Student: What is the starting design, and how does it sit on its target?

The target, an NAD-dependent epimerase/dehydratase family protein from Streptomyces: MKILVLGGTWFLGRAVAQAALDRGWSVDAFNRGRSGTAPDGTHEIHGDRTVREDLVHLAQQGPWDAVIDTSASELAPRDVLEGARALEPGARKYVYISTVNAYRG

The antibody Fv, heavy chain (HC) and light chain (LC): VH: DVQLVESGGGLVQPGGSRKLSCAASGFTFGDYAMHWVRQAPEKGLEWVAYITSGRDRTYYADTVKGRFTISRDNPKNTLFLQMTSLRSEDTAMYYCARSHLNLKAASMGMDVWGAGTTVTVSS VL: DIQLTQSPASLAVSLGQRVTISCRASESVSGNFYRNLQWYQQKPGQPPKLLIYAADYLESGVPARFSGSGSGTDFSLNIHPVEEDDIAMYFCQQMKRWRFTFGGGTKLEIK

Backbone model:
């Protein structure tokens, strides 16, 4: 099983990535590459979740069995939509995960 | 109307420098990544450089890497190409072009082009 | 970089005929979920104009007699019926790994 984690170096994203690695799954992590806190064994893809060109480059790295979006709660609705538009064609499942669901624009 | 207008071309000696400009109008310039593409006389198109929309990430063709610098001034709707260490092989029409994206198909092309400005490198 | 090889390099056809221009990539530029292959027209003395993006999507304002097809490494631009206004160079283009490349071009003339 191959998954993509958006925000794989953040607390929630890192936990998701580690749980998948513990199951023996292949894990790609999309993040800005600033900290190197992604779990050992992940394949990091560097880019900005809010930049459309980076989403195009990311989509070309697919397909995935699941895309797990742990970054959506920190983004404007347009950025969430554009990420989904770019990645859903190459994803069997697209899943949003958030520890904080309330945000106001 | 959406428009791109290049300027700054001309005759330059080998080893010299030149800065090209591209003035954008009719669209929100800061929302688009931009390209420089060149065409030598009687030849095909060669991609030169790319710069992201609001971010200063840049990419270059190997033939110009280390000699050319793409930049932009978003408040002034202007794209630039700083060229240094110019060679006769750099003689071409230089076009600026606006990036075209299709997110669902993960495609990236160039939908608006300027008329170009000619750079001639000759001794 | 991914090389794009166009064929033929040039051709001349009669008005009303069908033209097929081939673009072959040195490695895949598409899959079932993405297609990153564009086509441009360049008339004499003019800048390039986008015709087709994502292999087969027709750009706004481009006549329906232009169409694109293909996947993987093999792509085609089709023009039917050919009109006098179609005298131009045609280029394919791809982007992968932040590298943009064009095909060598195909010159279309009317005999």
């Amino acid at each position: 099983m191959k998954i993509l984690v958006l925000g794989g170096t953040w607390f929630l994203g890192r936990a998701v990535a580690q749980a998948a690695l513990d199951r023996g799954w292949s894990v790609d992590a999309f993040n800005r590459g600033r900290s190197g806190t992604a779990p050992d064994g992940t394949h990091e893809i560097h880019g900005d979740r809010t930049v459309r060109e980076d989403l195009v480059h990311l989509a070309q790295q697919g397909p995935w069995d699941a895309v797990i979006d742990t970054s959506a709660s920190e983004l404007a609705p347009r950025d969430v939509l554009e990420g989904a538009r770019a990645l859903e064609p190459g994803a069997r499942k697209y899943v949003y995960i958030s520890t904080v669901n309330a945000y106001r624009g | 109307d959406v428009q791109l207008v290049e300027s700054g071309g001309g005759l330059v000696q080998p080893g010299g420098s030149r800065k090209l400009s591209c003035a954008a109008s009719g669209f929100t310039f800061g929302d688009y990544a931009m390209h420089w593409v060149r065409q030598a006389p009687e030849k095909g198109l060669e991609w030169v450089a790319y710069i992201t929309s609001g971010r200063d990430r840049t990419y270059y063709a190997d033939t110009v890497k280390g000699r050319f610098t793409i930049s932009r001034d978003n408040p002034k709707n202007t794209l630039f190409l700083q060229m240094t260490s110019l060679r006769s092989e750099d003689t071409a029409m230089y076009y600026c072009a606006r990036s075209h994206l299709n997110l669902k198909a993960a495609s990236m092309g160039m939908d608006v082009w300027g008329a170009g400005t000619t750079v001639t490198v000759s001794s | 970089d991914i090389q794009l090889t166009q064929s033929p390099a040039s051709l001349a056809v009669s008005l009303g005929q069908r033209v097929t221009i081939s673009c072959r990539a040195s490695e895949s530029v598409s899959g079932n979920f993405y297609r990153n292959l564009q086509w441009y027209q360049q008339k004499p003395g003019q800048p390039p104009k986008l015709l087709i993006y994502a292999a087969d999507y027709l750009e706004s304002g481009v006549p329906a007699r232009f169409s694109g097809s293909g996947s993987g490494t093999d792509f085609s631009l089709n023009i039917h019926p050919v009109e006098e206004d179609d005298i131009a160079m045609y280029f394919c283009q791809q982007m992968k790994r932040w590298r943009f490349t064009f095909g060598g071009g195909t010159k279309l003339e009317i005999k």

Tutor: Every structure and binding change here is computed, not measured. Numbering is sequential along each chain.

The antibody lies along the target helix from R52 to Q61. In CDR-H3, HC L101 and M108 rest on that helix, HC L103 reaches a neighboring one, and HC A106 makes a backbone hydrogen bond to target Q60. HC R57 forms a salt bridge with target D54, while LC F33 covers the loops around target P63 and P89.

Student: Does LC M to D at position 95, with W to E at position 98, weaken or strengthen binding?

Tutor: It is predicted to weaken it greatly. LC M95 has a backbone hydrogen bond to target Q60, and LC W98 lies against target E53, D54 and H57. The mutant has no reliable pose. Acids near E53 and D54 plausibly repel them, though neither replacement is isolated.

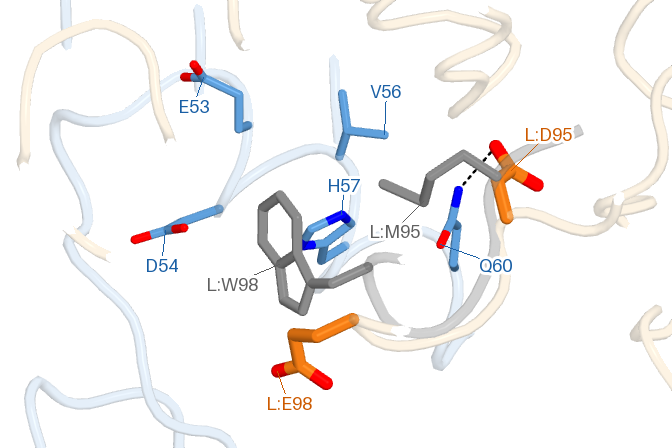
LC positions 95 and 98 near target E53, D54, H57 and Q60, with old side chains gray, new ones orange and target residues blue. Only one of the repeated predictions is pictured each time, with dashes for its possible hydrogen bonds; the text follows the consensus of the predictions, so the two can differ.

Student: What's the effect of HC L to F at position 103 with K to E at position 104?

Tutor: Negative, and strongly so in the prediction. HC L103 nestles among target R52, E82, R85 and A86, while HC K104 only brushes R85 and P89. No dependable pose remains. The ring may be too bulky, or the charge reversal may disturb the loop.

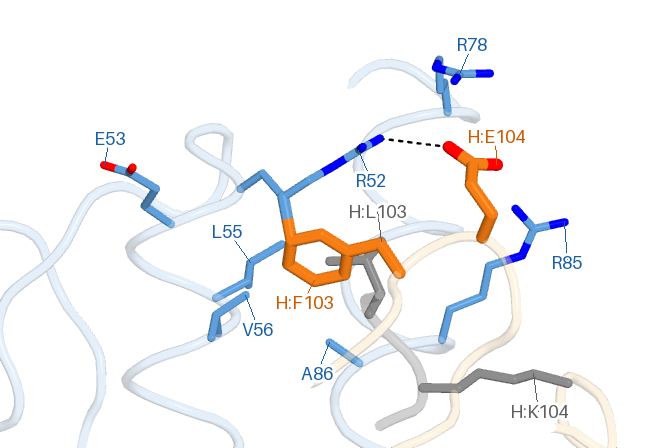
HC L103F and K104E near target R52, R85 and A86.

Student: Does HC Y to F at position 50, with R to Y at position 55, weaken the interaction?

Tutor: Yes, the modelled interaction weakens sharply, and the placement becomes uncertain. In CDR-H2, HC Y50 grazes target E53 and HC R55 leans on target V51. The mutant loses a hydroxyl and a positive charge beside an acidic surface, and either could matter.

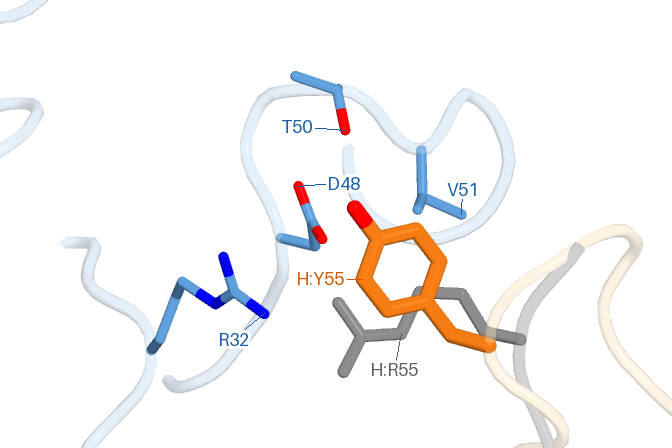
HC R55Y, overlaid on the earlier pose, near target D48 and V51.

Student: Is the mutant with HC L to K at position 101 and A to H at position 106 worse than the best design so far?

Tutor: Yes, it is predicted to be far worse, with no trustworthy pose. HC L101 sits against target R52, E53 and V56, where lysine might bury a charge. Histidine might crowd the spot where HC A106 bonds to target Q60.

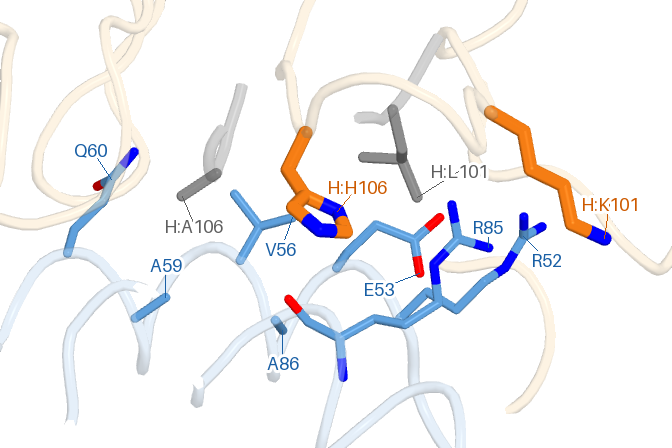
HC L101K and A106H, overlaid on the earlier pose, near target R52, E53, V56 and Q60.

Student: True or false: HC M to L at position 108 strengthens binding.

Tutor: False; predicted binding gets weaker. Methionine rests on target E53 and V56, whereas leucine just skims E53, and the pose shifts. Both are hydrophobic, so methionine's longer, unbranched chain probably fits better.

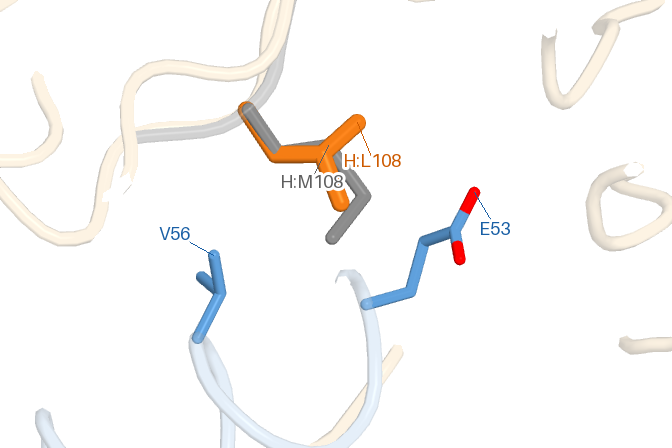
HC M108L beside target E53 and V56.

Student: What would you expect HC S to I at position 107 to do to binding, if anything?

Tutor: Probably weaken it a great deal. Serine has only a glancing contact with target V56, yet isoleucine leaves no credible pose. The contacts don't explain this; perhaps a branched side chain distorts CDR-H3.

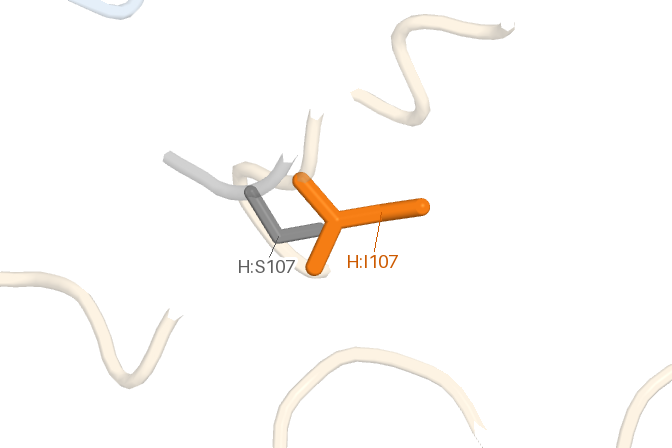
HC S107I, overlaid on the earlier pose, with no target residue close enough to draw.

Student: Does HC D to E at position 31, with Y to W at position 50, weaken or strengthen binding?

Tutor: It weakens predicted binding severely, and the docking is no longer clear. HC D31 has a backbone hydrogen bond to target R52, and HC Y50 sits at the edge of target E53. Both replacements add bulk. Both mutants that lose Y50 fare badly, hinting that tyrosine matters, but each carries a second replacement.

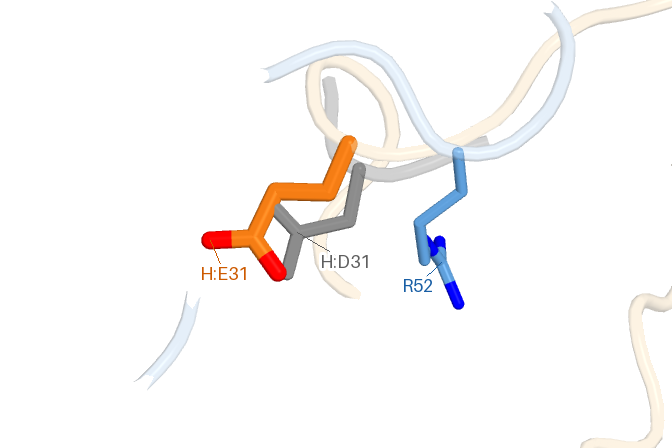
HC D31E, overlaid on the earlier pose, beside target R52.

Student: What's the effect of HC A to L at position 106?

Tutor: Negative, by a wide predicted margin. Alanine makes the backbone hydrogen bond to target Q60, while leucine gives no convincing pose. Room may be tight this close to the helix.

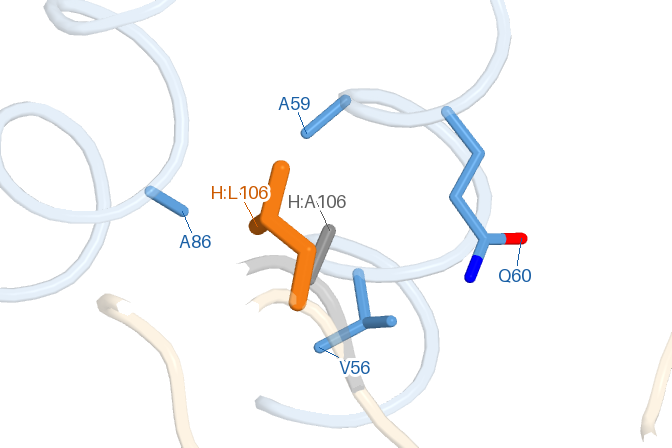
HC A106L near target V56, A59, Q60 and A86.

Student: Does HC A to G at position 106 weaken the interaction?

Tutor: Yes, the computed interaction is much weaker, again without a reliable pose. Glycine cannot crowd target Q60, so bulk alone is no explanation. Alanine may be small enough to fit yet stiff enough to hold the loop in place.

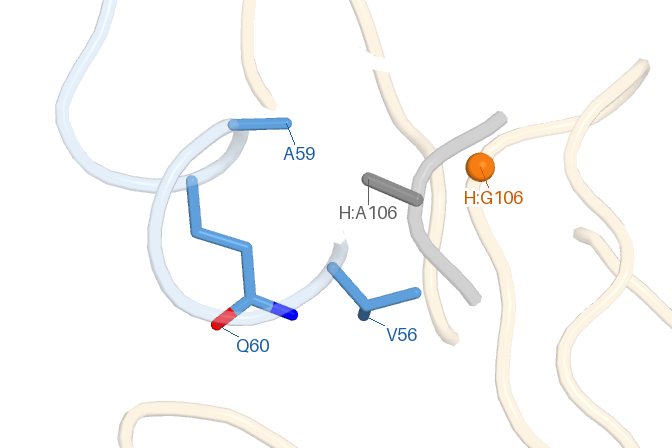
HC A106G, overlaid on the earlier pose, near target V56, A59 and Q60.

Student: Is the mutant with LC K to W at position 96 and W to R at position 98 worse than the best design so far?

Tutor: No, it is predicted to be better, and both replacements carry forward. LC K96 hardly reaches target Q60, but tryptophan lies against it, as LC M95 now does too. At LC 98, arginine gives up tryptophan's packing on target E53 and D54 but keeps H57. It forms a salt bridge with D54 and a hydrogen bond to the backbone of target H46. Meanwhile HC M108 loses target V56, and LC F33 loses target G62.

A positive charge seems to suit this acidic patch, which fits the poor showing of the mutant with glutamate here. Still, the credit belongs to the pair.

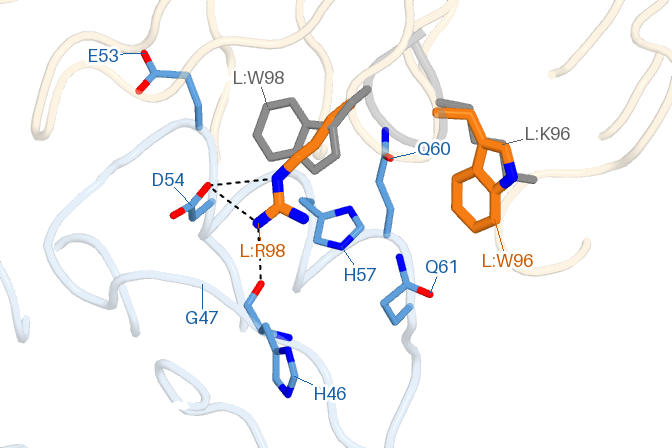
LC K96W and W98R near target H46, D54, H57 and Q60.

Student: True or false: HC L to R at position 101, with LC N to R at position 36, strengthens binding.

Tutor: False; modelled binding gets far weaker, and the pose is in doubt. HC L101 lies on target R52, E53 and V56, while LC N36 only grazes target Q60. Arginine at HC 101 might be repelled by R52, or either long side chain might not fit.

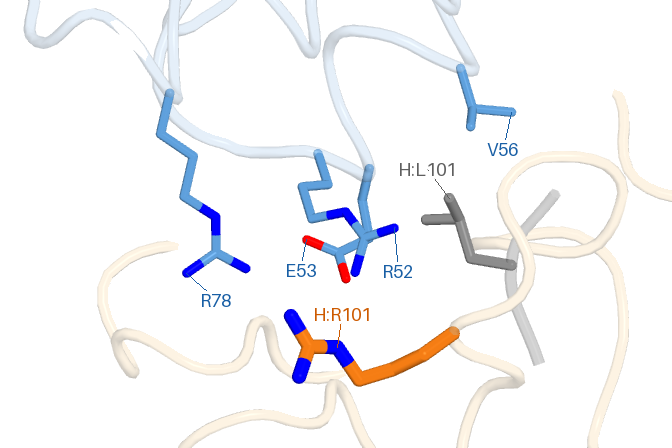
HC L101R, overlaid on the earlier pose, near target R52, E53 and V56.

Student: What would you expect from HC R to L at position 57 with Y to D at position 59?

Tutor: Probably weaker binding. At HC 57, the salt bridge to target D54 dwindles to a faint touch. HC Y59 brushes D54, and aspartate makes no lasting contact. Losing a positive charge and adding a negative one both seem ill suited to this patch.

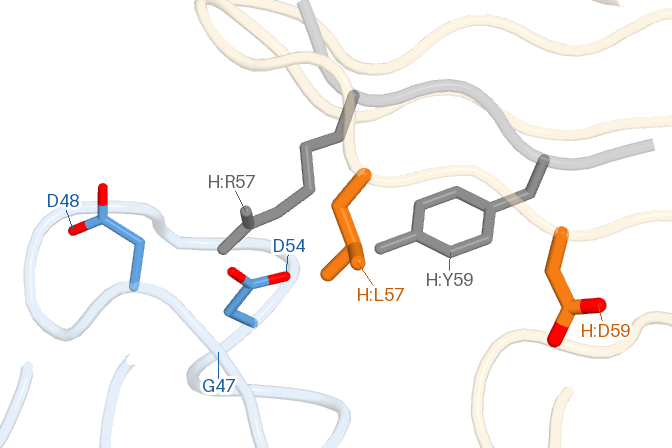
HC R57L and Y59D near target G47, D48 and D54.

Student: Does HC T to K at position 52, with L to D at position 101, weaken or strengthen binding?

Tutor: It weakens it greatly in the prediction, leaving no dependable pose. HC T52 fits against target V51 and E53, where lysine may be too long, and aspartate strips HC 101 of its hydrophobic side chain. Mutants with either charge at 101 fare badly, suggesting a nonpolar site, though each has another replacement.

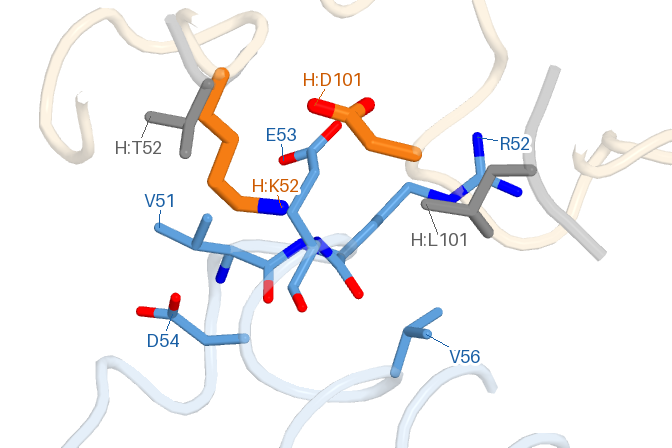
HC T52K and L101D, overlaid on the earlier pose, near target V51, R52, E53 and V56.

Student: What's the effect of HC R to H at position 55?

Tutor: Neutral, as predicted, so arginine stays. In the best design so far, it forms a salt bridge with target D48 and rests on V51, but also sits near the like charge of target R32. Histidine makes no consistent contact, so the lost attraction and repulsion may cancel. The earlier drop with tyrosine here may therefore stem from its bulk or from the accompanying HC Y50 replacement.

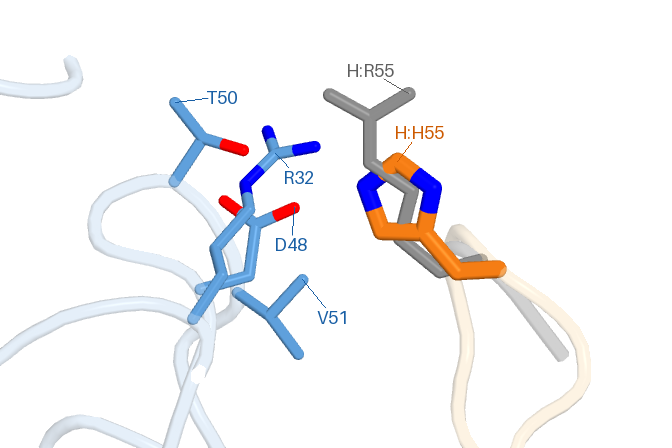
HC R55H near target R32, D48 and V51.

Student: Does HC A to K at position 105 weaken the interaction?

Tutor: No, the predicted interaction tightens, and lysine is kept. Neither residue has a stable contact with the target, although the starting design's backbone hydrogen bond between HC D31 and target R52 reappears. Any benefit looks indirect, perhaps through loop shape or overall charge.

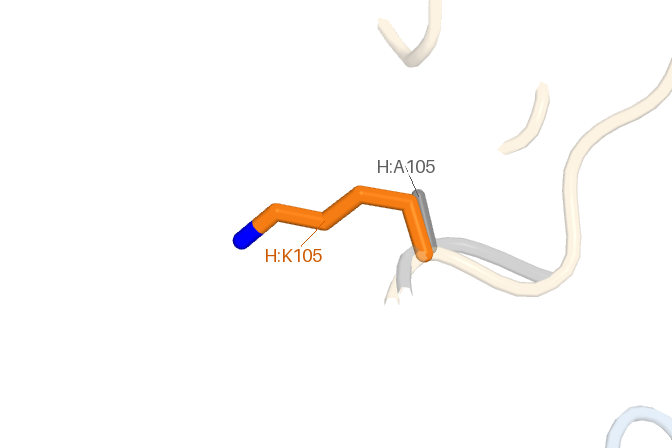
HC A105K, with no target residue close enough to draw.

Student: Which design comes out best overall?

Tutor: The one with LC W96, LC R98 and HC K105. It is predicted to bind far better than the start, with a confidently modelled interface.

Its sequence: VH: DVQLVESGGGLVQPGGSRKLSCAASGFTFGDYAMHWVRQAPEKGLEWVAYITSGRDRTYYADTVKGRFTISRDNPKNTLFLQMTSLRSEDTAMYYCARSHLNLKKASMGMDVWGAGTTVTVSS VL: DIQLTQSPASLAVSLGQRVTISCRASESVSGNFYRNLQWYQQKPGQPPKLLIYAADYLESGVPARFSGSGSGTDFSLNIHPVEEDDIAMYFCQQMWRRRFTFGGGTKLEIK

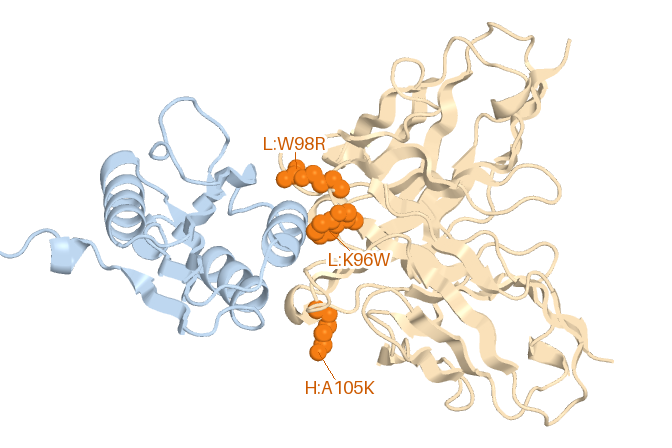
The final complex, target pale blue and binder pale orange, with side chains that differ from the start as orange spheres.

Student: So what does this target want from a binder?

Tutor: The predictions favor arginines at HC 57 and LC 98 facing target D54, and packing around target Q60 from LC W96, M95 and Y34. They favor keeping the leucines at HC 101 and 103 against the helices, and Y50 and T52 beside target E53, though that evidence comes from paired replacements. Single replacements support lysine at HC 105, alanine at 106, serine at 107 and methionine at 108, while HC 55 tolerates histidine.

Avoid acids near target E53 and D54, charges at HC 101, and resizing HC 106 or enlarging HC 107, where one replacement is enough to unsettle the predicted complex.